# Designing a nanobody against a molluscan phosphodiesterase

The target is a phosphodiesterase from a mollusc, and the sequence used here may represent just one of its domains. The site combines strands, helices and a connecting loop, offering both nonpolar and charged side chains.

Target sequence: MGNGSSFEQAKTVFLEINGKEEKIIFSRHTSSRDIHELIAQAANVNKHAIITLRDRNGAHVSVSPTMPQNTSANPYKVHAKDPPAPTGKI

The binder is a nanobody with three variable loops, CDR1 to CDR3.

Starting nanobody sequence: QVQLVESGGGLAKPGGSLRLSCVATGTIIRIYIAGWYRQAPGKDRELVAEINQRGSAYYADSVKGRFTISRDDAKNAVYLQMSDLKSEDTAVYYCNIIINDDDDDDDGFDDYWGQGTRVTVSS

Here is the predicted structure of the unmutated complex.
């Protein structure tokens, strides 16, 4: 239901990164790649970093435009690690 | 405080082109998401194109390949280049921007709408 209008613009997702709260803002049309890059930027890591999100209960949260909106009281915990050095092509 | 001024609408023939502009004035830290919507007589307002903070664009199927959205953050401006115009593109076009306000306690965001600019495509 609700496909006659594209009026919904954005959602806010609250993150906890190294003990500090951050937020990102995106729409249902924002790609998972762009959301991943927003998170990487907020975490001050390489845009290709390996990022995992977990909710307050420790359950994994997928990085996607349909991920659940949360509140500042229940931020998603972010773990971000730079990717290993590229495996070389000779 | 924040105001959007749209321009560039008008009359076009089928196959023609128009460029819509939306300039935001006031105190703006950053535009997160900007978009163009349109509303034809008797129809609901619909999203035409959207551009996010990373510069990636989304287009409604009806305009893909004919319209291009862009943004210029230095000017706080958003543009819609409309090409290969069709009578079905006749509508009032509205700019919408979503900005970061400086209040960290806010669960939402501030969005602003322009007054609309009319586009008429007539044979």
């Amino acid at each position: 239901m609700g496909n006659g209008s594209s009026f919904e613009q954005a959602k806010t997702v609250f993150l906890e990164i190294n003990g500090k709260e951050e937020k990102i803002i995106f729409s249902r049309h924002t790609s998972s790649r762009d959301i991943h890059e927003l998170i990487a930027q907020a975490a001050n890591v390489n845009k290709h970093a390996i990022i995992t999100l977990r909710d307050r209960n420790g359950a994994h949260v997928s990085v996607s435009p349909t991920m659940p909106q949360n509140t500042s009281a229940n931020p998603y915990k972010v773990h971000a690690k730079d990717p290993p050095a590229p495996t070389g092509k000779i | 405080q924040v105001q959007l001024v749209e321009s560039g609408g008008g009359l076009a023939k089928p196959g023609g082109s128009l460029r819509l502009s939306c300039v935001a004035t006031g105190t703006i830290i950053r535009i997160y998401i900007a978009g163009w919507y349109r509303q034809a007589p008797g129809k609901d307002r619909e999203l035409v194109a959207e551009i996010n903070q990373r510069g990636s664009a989304y287009y409604a199927d009806s305009v893909k390949g004919r319209f291009t959205i862009s943004r210029d953050d230095a000017k706080n401006a958003v543009y819609l280049q409309m090409s290969d115009l069709k009578s079905e593109d006749t509508a009032v076009y509205y700019c919408n921007i979503i900005i970061n306000d400086d209040d960290d306690d806010d669960d939402g965001f501030d969005d602003y709408w322009g007054q609309g600019t009319r586009v008429t495509v007539s044979s």

Residues are numbered sequentially along each chain, without an antibody numbering scheme. All structures and effects on binding are computed estimates, and none has been tested experimentally.

Initially, the nanobody's CDR1 rests against target Ile25 and Phe26, its CDR2 spans target Ser27, His29 and the helix bearing Asp34, Glu37 and Leu38, and its aspartate-rich CDR3 reaches target Ala10, Phe14 and Lys23. Framework residues contact target Ser6, Phe7 and His29. Each step mutates the parent, meaning the best design so far. Mutations always refer to the nanobody.

## Step 1: E50Y

The CDR2 mutation E50Y gives a poorer predicted binder. In the parent, Glu50 forms a hydrogen bond with target Ser27, whereas the variant cannot be placed reliably on the target. Tyrosine can also form hydrogen bonds, but its bulky, neutral ring is probably an awkward substitute for a flexible carboxylate here. The parent stays.

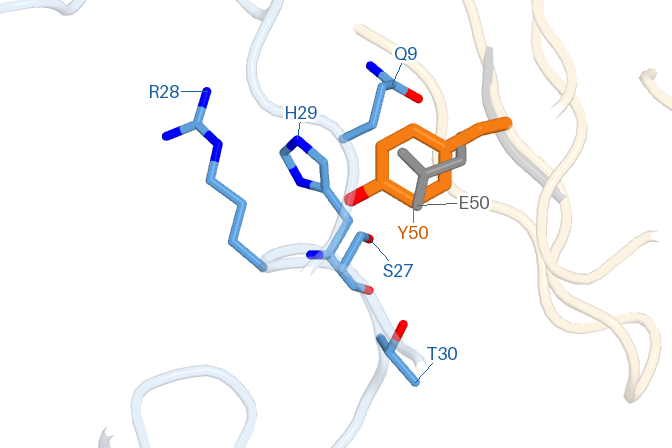
E50Y overlaid on the parent's pose near target Ser27 and His29, with the old side chain gray, the new one orange and target residues blue. These views use one predicted model apiece and draw its polar contacts as dashes; a bond that most other predictions lack is treated as absent in the text.

## Step 2: N52D, Q53M, R54F and Y58K

With N52D, Q53M, R54F and Y58K in CDR2, the nanobody is a much poorer predicted binder, and the mutations are discarded. The parent's Asn52 hydrogen-bonds to target Asp34, Gln53 grazes Leu38, Arg54 lies along the helix in a salt bridge with Glu37, and Tyr58 rests against His29. The variant's binding position is uncertain. Placing an aspartate beside target Asp34 could cause repulsion, although no single mutation can be blamed.

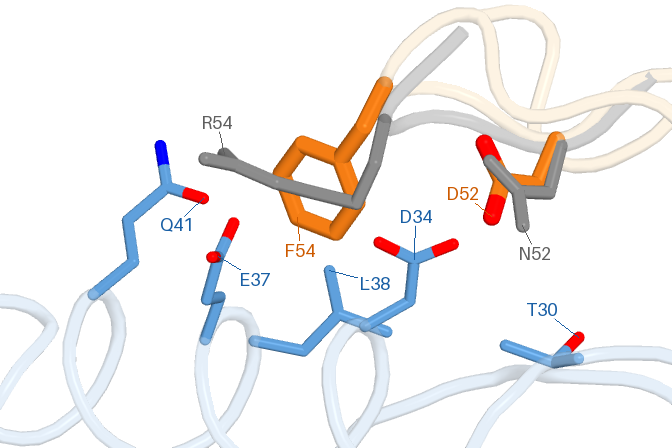
R54F and N52D overlaid on the parent's pose near target Asp34, Glu37 and Leu38.

## Step 3: Q53N, R54K, D104G and F109D

Combining Q53N and R54K in CDR2 with D104G and F109D in CDR3 yields a comparable predicted binder. The nanobody sits differently, however. Lys54 leaves the helix and only brushes target Asn57, Asn53 loses the light contact with Leu38, and Asp109 gives up the phenylalanine's contact with Ala10. Position 104 is disengaged in both designs. Because the pose changes, this tie says little about what the original arrangement tolerates. The parent is retained.

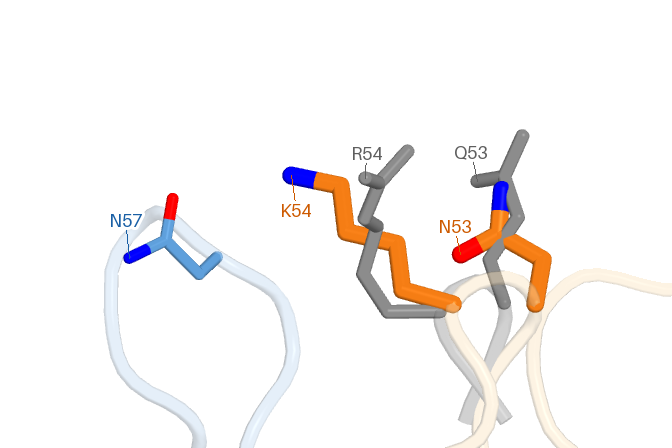
R54K and Q53N near target Asn57, with the parent overlaid on the new pose.

## Step 4: Y58I and I98T

Y58I in CDR2 and I98T in CDR3 make a far poorer predicted binder and are not kept. The parent sets the Tyr58 ring against target His29, while Ile98 just reaches Ala10. No dependable complex emerges for the variant. Isoleucine cannot reproduce a flat aromatic face, and threonine offers less nonpolar surface than isoleucine, so either loss could contribute.

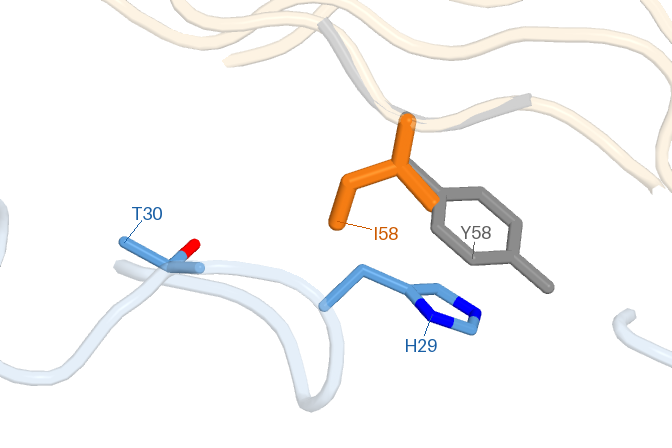
Y58I overlaid on the parent's pose beside target His29 and Thr30.

## Step 5: E50G and I98L

The variant carrying E50G and I98L is a much poorer predicted binder and is set aside. Glycine removes the side chain that hydrogen-bonds to target Ser27, leucine reshapes the one that grazes Ala10, and the pose becomes uncertain. Together with step 1, this suggests that Glu50 supplies something useful, although I98L confounds the comparison.

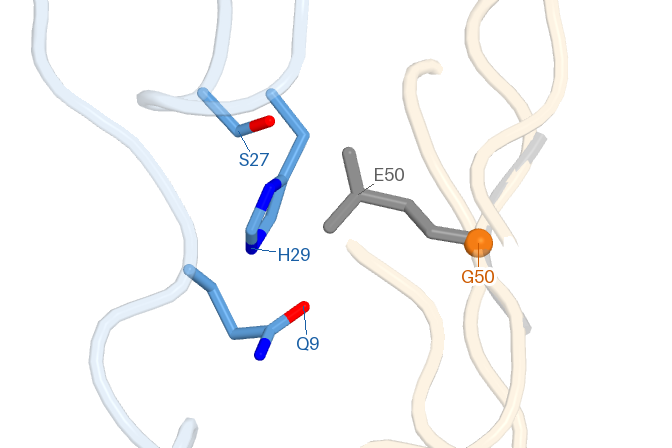
E50G overlaid on the parent's pose near target Gln9, Ser27 and His29.

## Step 6: E50L, S56R, Y58Q and G108Y

A far poorer predicted binder results from E50L, S56R and Y58Q in CDR2 plus G108Y in CDR3. In the parent, Glu50 and Ser56 hydrogen-bond to target Ser27 and Asp34 respectively, Tyr58 meets His29, and Gly108 skims Lys23. The variant has no trustworthy placement. Leucine's side chain cannot form hydrogen bonds, and arginine, though complementary in charge to Asp34, may be too long for serine's place. These effects cannot be separated, and the parent stands.

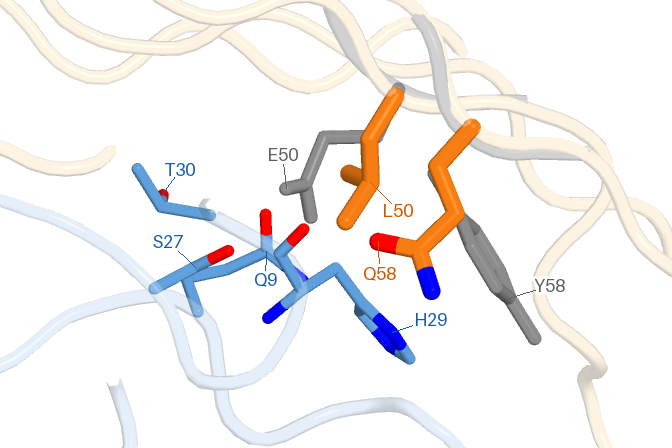
E50L and Y58Q overlaid on the parent's pose near target Ser27, His29 and Thr30.

## Step 7: Y58K and D107E

Pairing Y58K with the CDR3 mutation D107E produces a much poorer predicted binder, so neither is kept. The parent's Tyr58 lies against target His29 and its Asp107 against Phe14, but the variant's contacts cannot be assigned with confidence. Since D107E preserves charge and only lengthens the side chain, losing the aromatic ring is the more obvious suspect, though an unproven one.

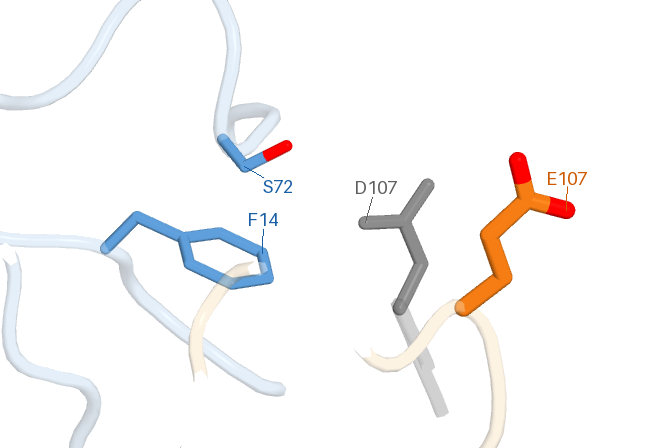
D107E overlaid on the parent's pose near target Phe14 and Ser72.

## Step 8: N52S, I98T, D107R and F109W

N52S in CDR2, together with I98T, D107R and F109W in CDR3, leaves a far poorer predicted binder. The mutations shorten the hydrogen-bond partner of target Asp34, reverse a charge beside Phe14, and alter the nonpolar side chains near Ala10. With no reliable model of the complex, the cause remains open. The parent is unchanged.

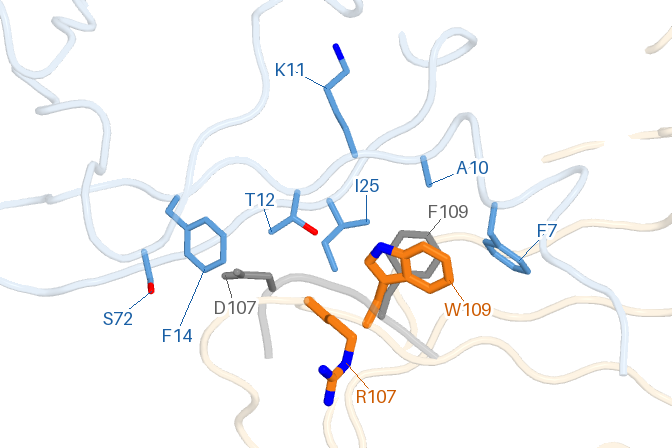
D107R and F109W near target Ala10, Thr12, Phe14 and Ile25.

## Step 9: N100D

The CDR3 mutation N100D gives a better predicted binder and becomes part of the new parent. Asn100 only brushes target Lys23, and Asp100 makes no persistent contact, so direct interactions do not explain the gain. Longer-range attraction to the lysine or a shift in the loop is possible.

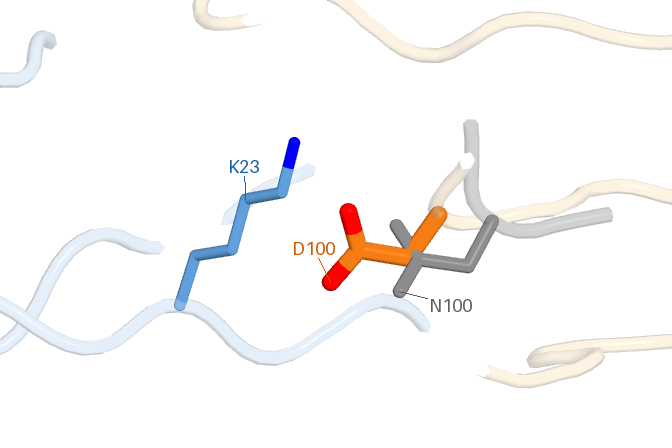
N100D near target Lys23.

## Step 10: Y32W, I33R, I98P and F109G

Introducing Y32W and I33R in CDR1 with I98P and F109G in CDR3 makes a much poorer predicted binder, which is dropped. In the current parent, Tyr32, Ile33 and Ile98 converge on target Ile25. Ile33 also meets Phe26, Ile98 meets Phe7, and Phe109 covers Ala10. The variant lacks a credible pose. A charged arginine in this nonpolar cluster, or a proline restricting the backbone at 98, could plausibly disrupt it.

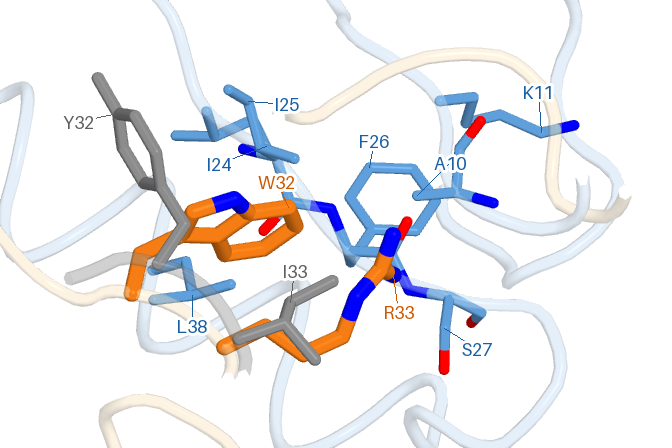
Y32W and I33R overlaid on the parent's pose near target Ile25, Phe26 and Ser27.

## Step 11: I29F

With I29F in CDR1, the nanobody is neither a better nor a poorer predicted binder. Neither side chain engages the target consistently, so the added ring apparently has no surface to cover. The parent keeps Ile29.

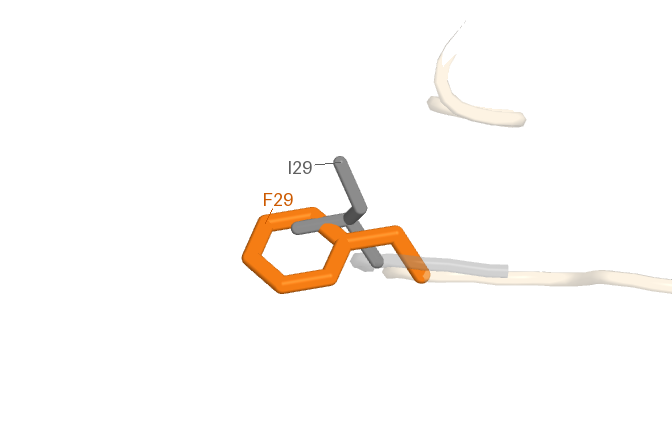
I29F, with no target residue close enough to be drawn.

## Step 12: Y32I, I33K, N96I and D111N

Y32I and I33K in CDR1, combined with N96I and D111N in CDR3, yield a far poorer predicted binder and are rejected. The parent's Tyr32 and Ile33 cover target Ile25, with Ile33 extending to Phe26, while Asn96 and Asp111 merely graze Phe7. The variant's position is unresolved. As in step 10, a charge enters a nonpolar contact at 33, a plausible cost that is again mixed with other changes.

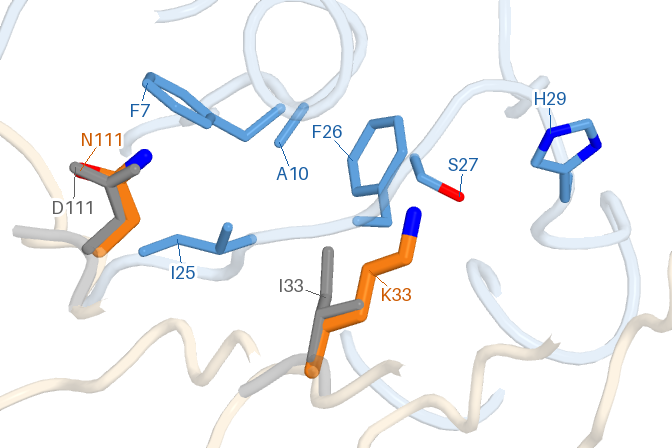
I33K and D111N overlaid on the parent's pose near target Phe7, Ile25 and Phe26.

## Step 13: R54L and F109P

R54L in CDR2 and F109P in CDR3 produce a far better predicted binder, and both are carried forward. Arg54 lies against target Asp34, Glu37 and Leu38, with a salt bridge to Glu37 and a hydrogen bond to Gln41. Leu54 gives up those polar bonds but covers the same stretch of helix. Meanwhile, position 109 moves from target Ala10 to Ile25.

Exposed salt bridges compete with water, so a compact leucine beside target Leu38 may be worth more than a flexible arginine. Proline may both stiffen CDR3 and add nonpolar contact. Neither mutation is tested alone, so the credit belongs to the pair.

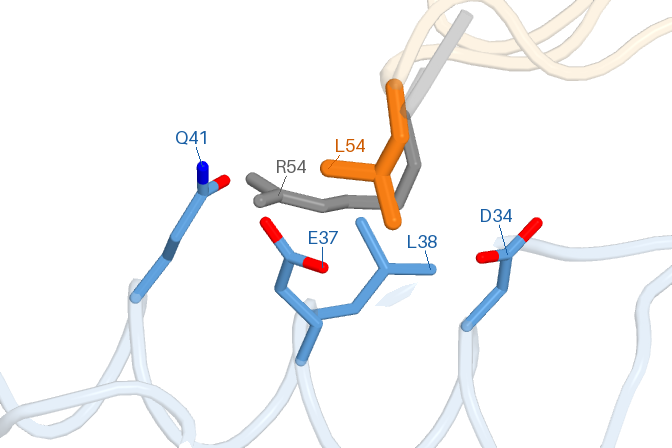
R54L beside target Asp34, Glu37, Leu38 and Gln41.

## Step 14: Y32R, Q53Y, Y58N and I98T

The combination of Y32R, Q53Y, Y58N and I98T, spanning all three loops, is a much poorer predicted binder. In the parent, Tyr32 and Ile98 rest against target Ile25, Gln53 against Leu38, and Tyr58 against His29. The variant cannot be positioned with confidence. More polar replacements around Ile25 and the loss of the ring beside His29 are possible reasons. The parent stays.

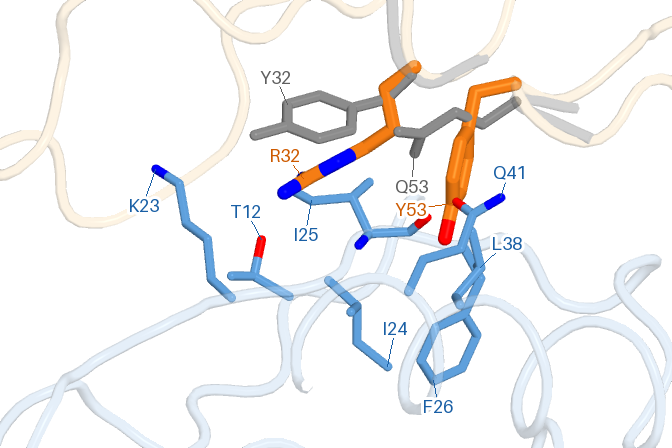
Q53Y and Y32R overlaid on the parent's pose near target Ile25, Phe26 and Leu38.

## Step 15: Q53G, I98L, D100T and G108S

Q53G with the CDR3 mutations I98L, D100T and G108S gives a far poorer predicted binder and is not adopted. Gly53 loses the contact with target Leu38, and Ser108 loses a faint one with Thr12. Yet Leu98 keeps Ile25 and adds Phe7, Thr100 sits more closely against Lys23, and the unchanged Asp107 gains Phe14.

New contacts therefore need not mean stronger predicted binding. Removing the glutamine side chain, or undoing the negative charge introduced in step 9, may outweigh them.

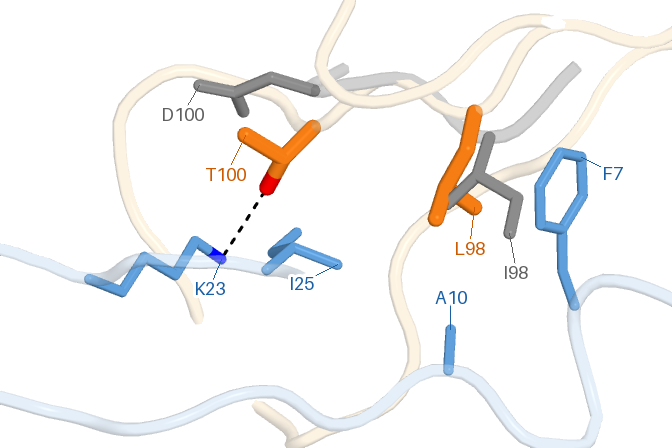
I98L and D100T near target Phe7, Ala10, Lys23 and Ile25.

## Step 16: A34M, D104T, D105G and D106P

Adding A34M in CDR1 and D104T, D105G and D106P in CDR3 makes a better predicted binder, which becomes the parent. Positions 34 and 105 remain out of contact, while Thr104 begins to brush target Lys23. Where Asp106 grazes target Phe14, Pro106 hydrogen-bonds through its backbone to Ser72.

Unchanged residues also gain interactions: Gln53 hydrogen-bonds to the backbone of target Ile25, Asp100 forms a salt bridge with Lys23, and Pro109 leans against that lysine. Thinning the aspartate run may reduce repulsion within CDR3 and let it settle, although the individual contributions are unknown.

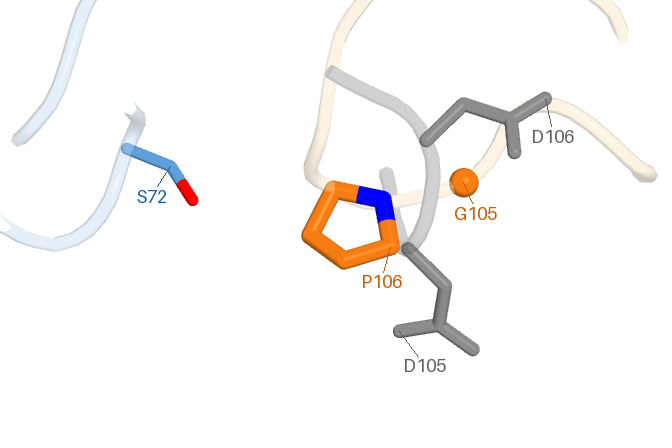
D106P and D105G near target Ser72.

## Step 17: I29F and D111Q

I29F and D111Q together give an essentially equivalent predicted binder, so the parent is kept. Position 29 again stays clear of the target. Asp111 rests against target Ser6, whereas Gln111 only skims Glu8. Elsewhere, framework Tyr37 gains a hydrogen bond to the backbone of target Glu8 and Ile98 reaches Ala10, but Pro109 loses Lys23. These exchanges appear to balance.

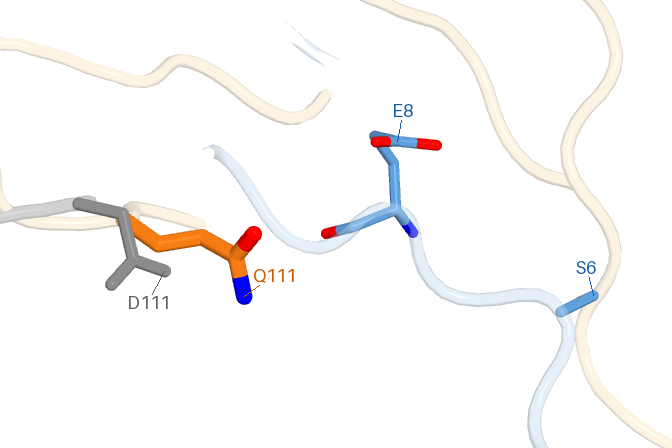
D111Q near target Ser6 and Glu8.

## Step 18: D111Q

On its own, D111Q also yields a similar predicted binder and is not retained. Position 111 again trades target Ser6 for a faint contact with Glu8, and Pro109 again loses Lys23. The gains at Tyr37 and Ile98 do not recur, suggesting that the contacts lost here contribute little.

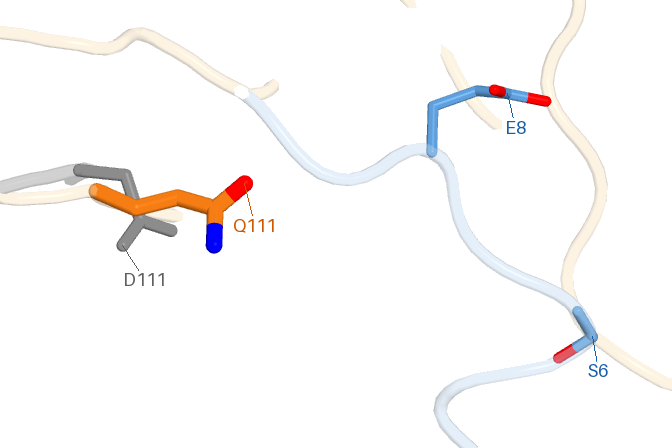
D111Q near target Ser6 and Glu8.

## Step 19: R30K and A57P

With R30K in CDR1 and A57P in CDR2, the variant is about as good a predicted binder as the parent, which stays. Arg30 forms a salt bridge with target Glu22 that Lys30 fails to maintain despite its positive charge. Position 57 has no lasting contact in either design. The salt bridge thus appears dispensable, unless the proline compensates for it.

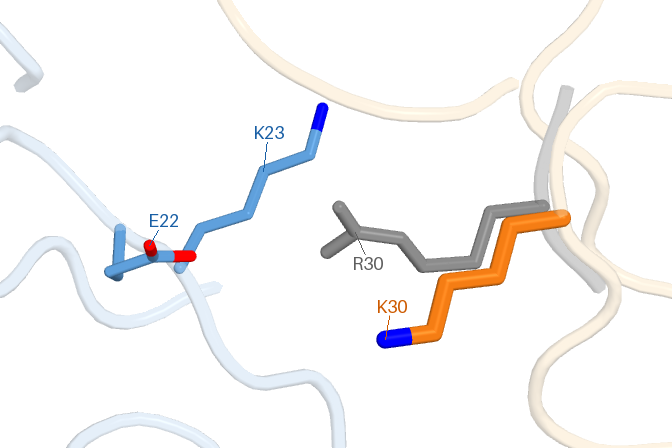
R30K near target Glu22 and Lys23.

## The resulting design

The best design is the one from step 16, carrying A34M, R54L, N100D, D104T, D105G, D106P and F109P. It is a far better predicted binder than the starting nanobody, and its interface is modeled with confidence.

Final nanobody sequence: QVQLVESGGGLAKPGGSLRLSCVATGTIIRIYIMGWYRQAPGKDRELVAEINQLGSAYYADSVKGRFTISRDDAKNAVYLQMSDLKSEDTAVYYCNIIIDDDDTGPDGPDDYWGQGTRVTVSS

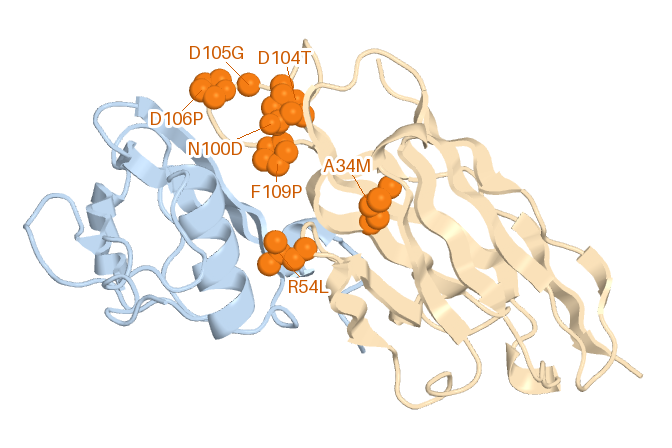
The final complex, with the target pale blue, the nanobody pale orange and side chains that differ from the start shown as orange spheres.

## What this target wants from a binder

The predictions favor nonpolar coverage of target Ile25 and Phe26, supplied by the nanobody's Tyr32, Ile33, Ile98 and Pro109. Beside this patch, they favor Glu50 as a hydrogen-bond partner for target Ser27, an aromatic ring at 58 against His29, and small, neutral polar side chains at 52 and 56 for Asp34. Gln53 links the target's Ile25 backbone to Leu38, and leucine at 54, introduced with Pro109, suits the helix without needing a salt bridge.

In CDR3, the models prefer an aspartate at 100 near target Lys23, with fewer acidic residues further along and a backbone that reaches Ser72. Positions 29, 30, 57 and 111 tolerate the replacements tried.

The predictions argue against replacing Glu50 or Tyr58, putting positive charge at 32 or 33, and making 98 polar. Of these warnings, only the one for Glu50 has support from a single mutation, so the others are best treated as patterns across combined changes.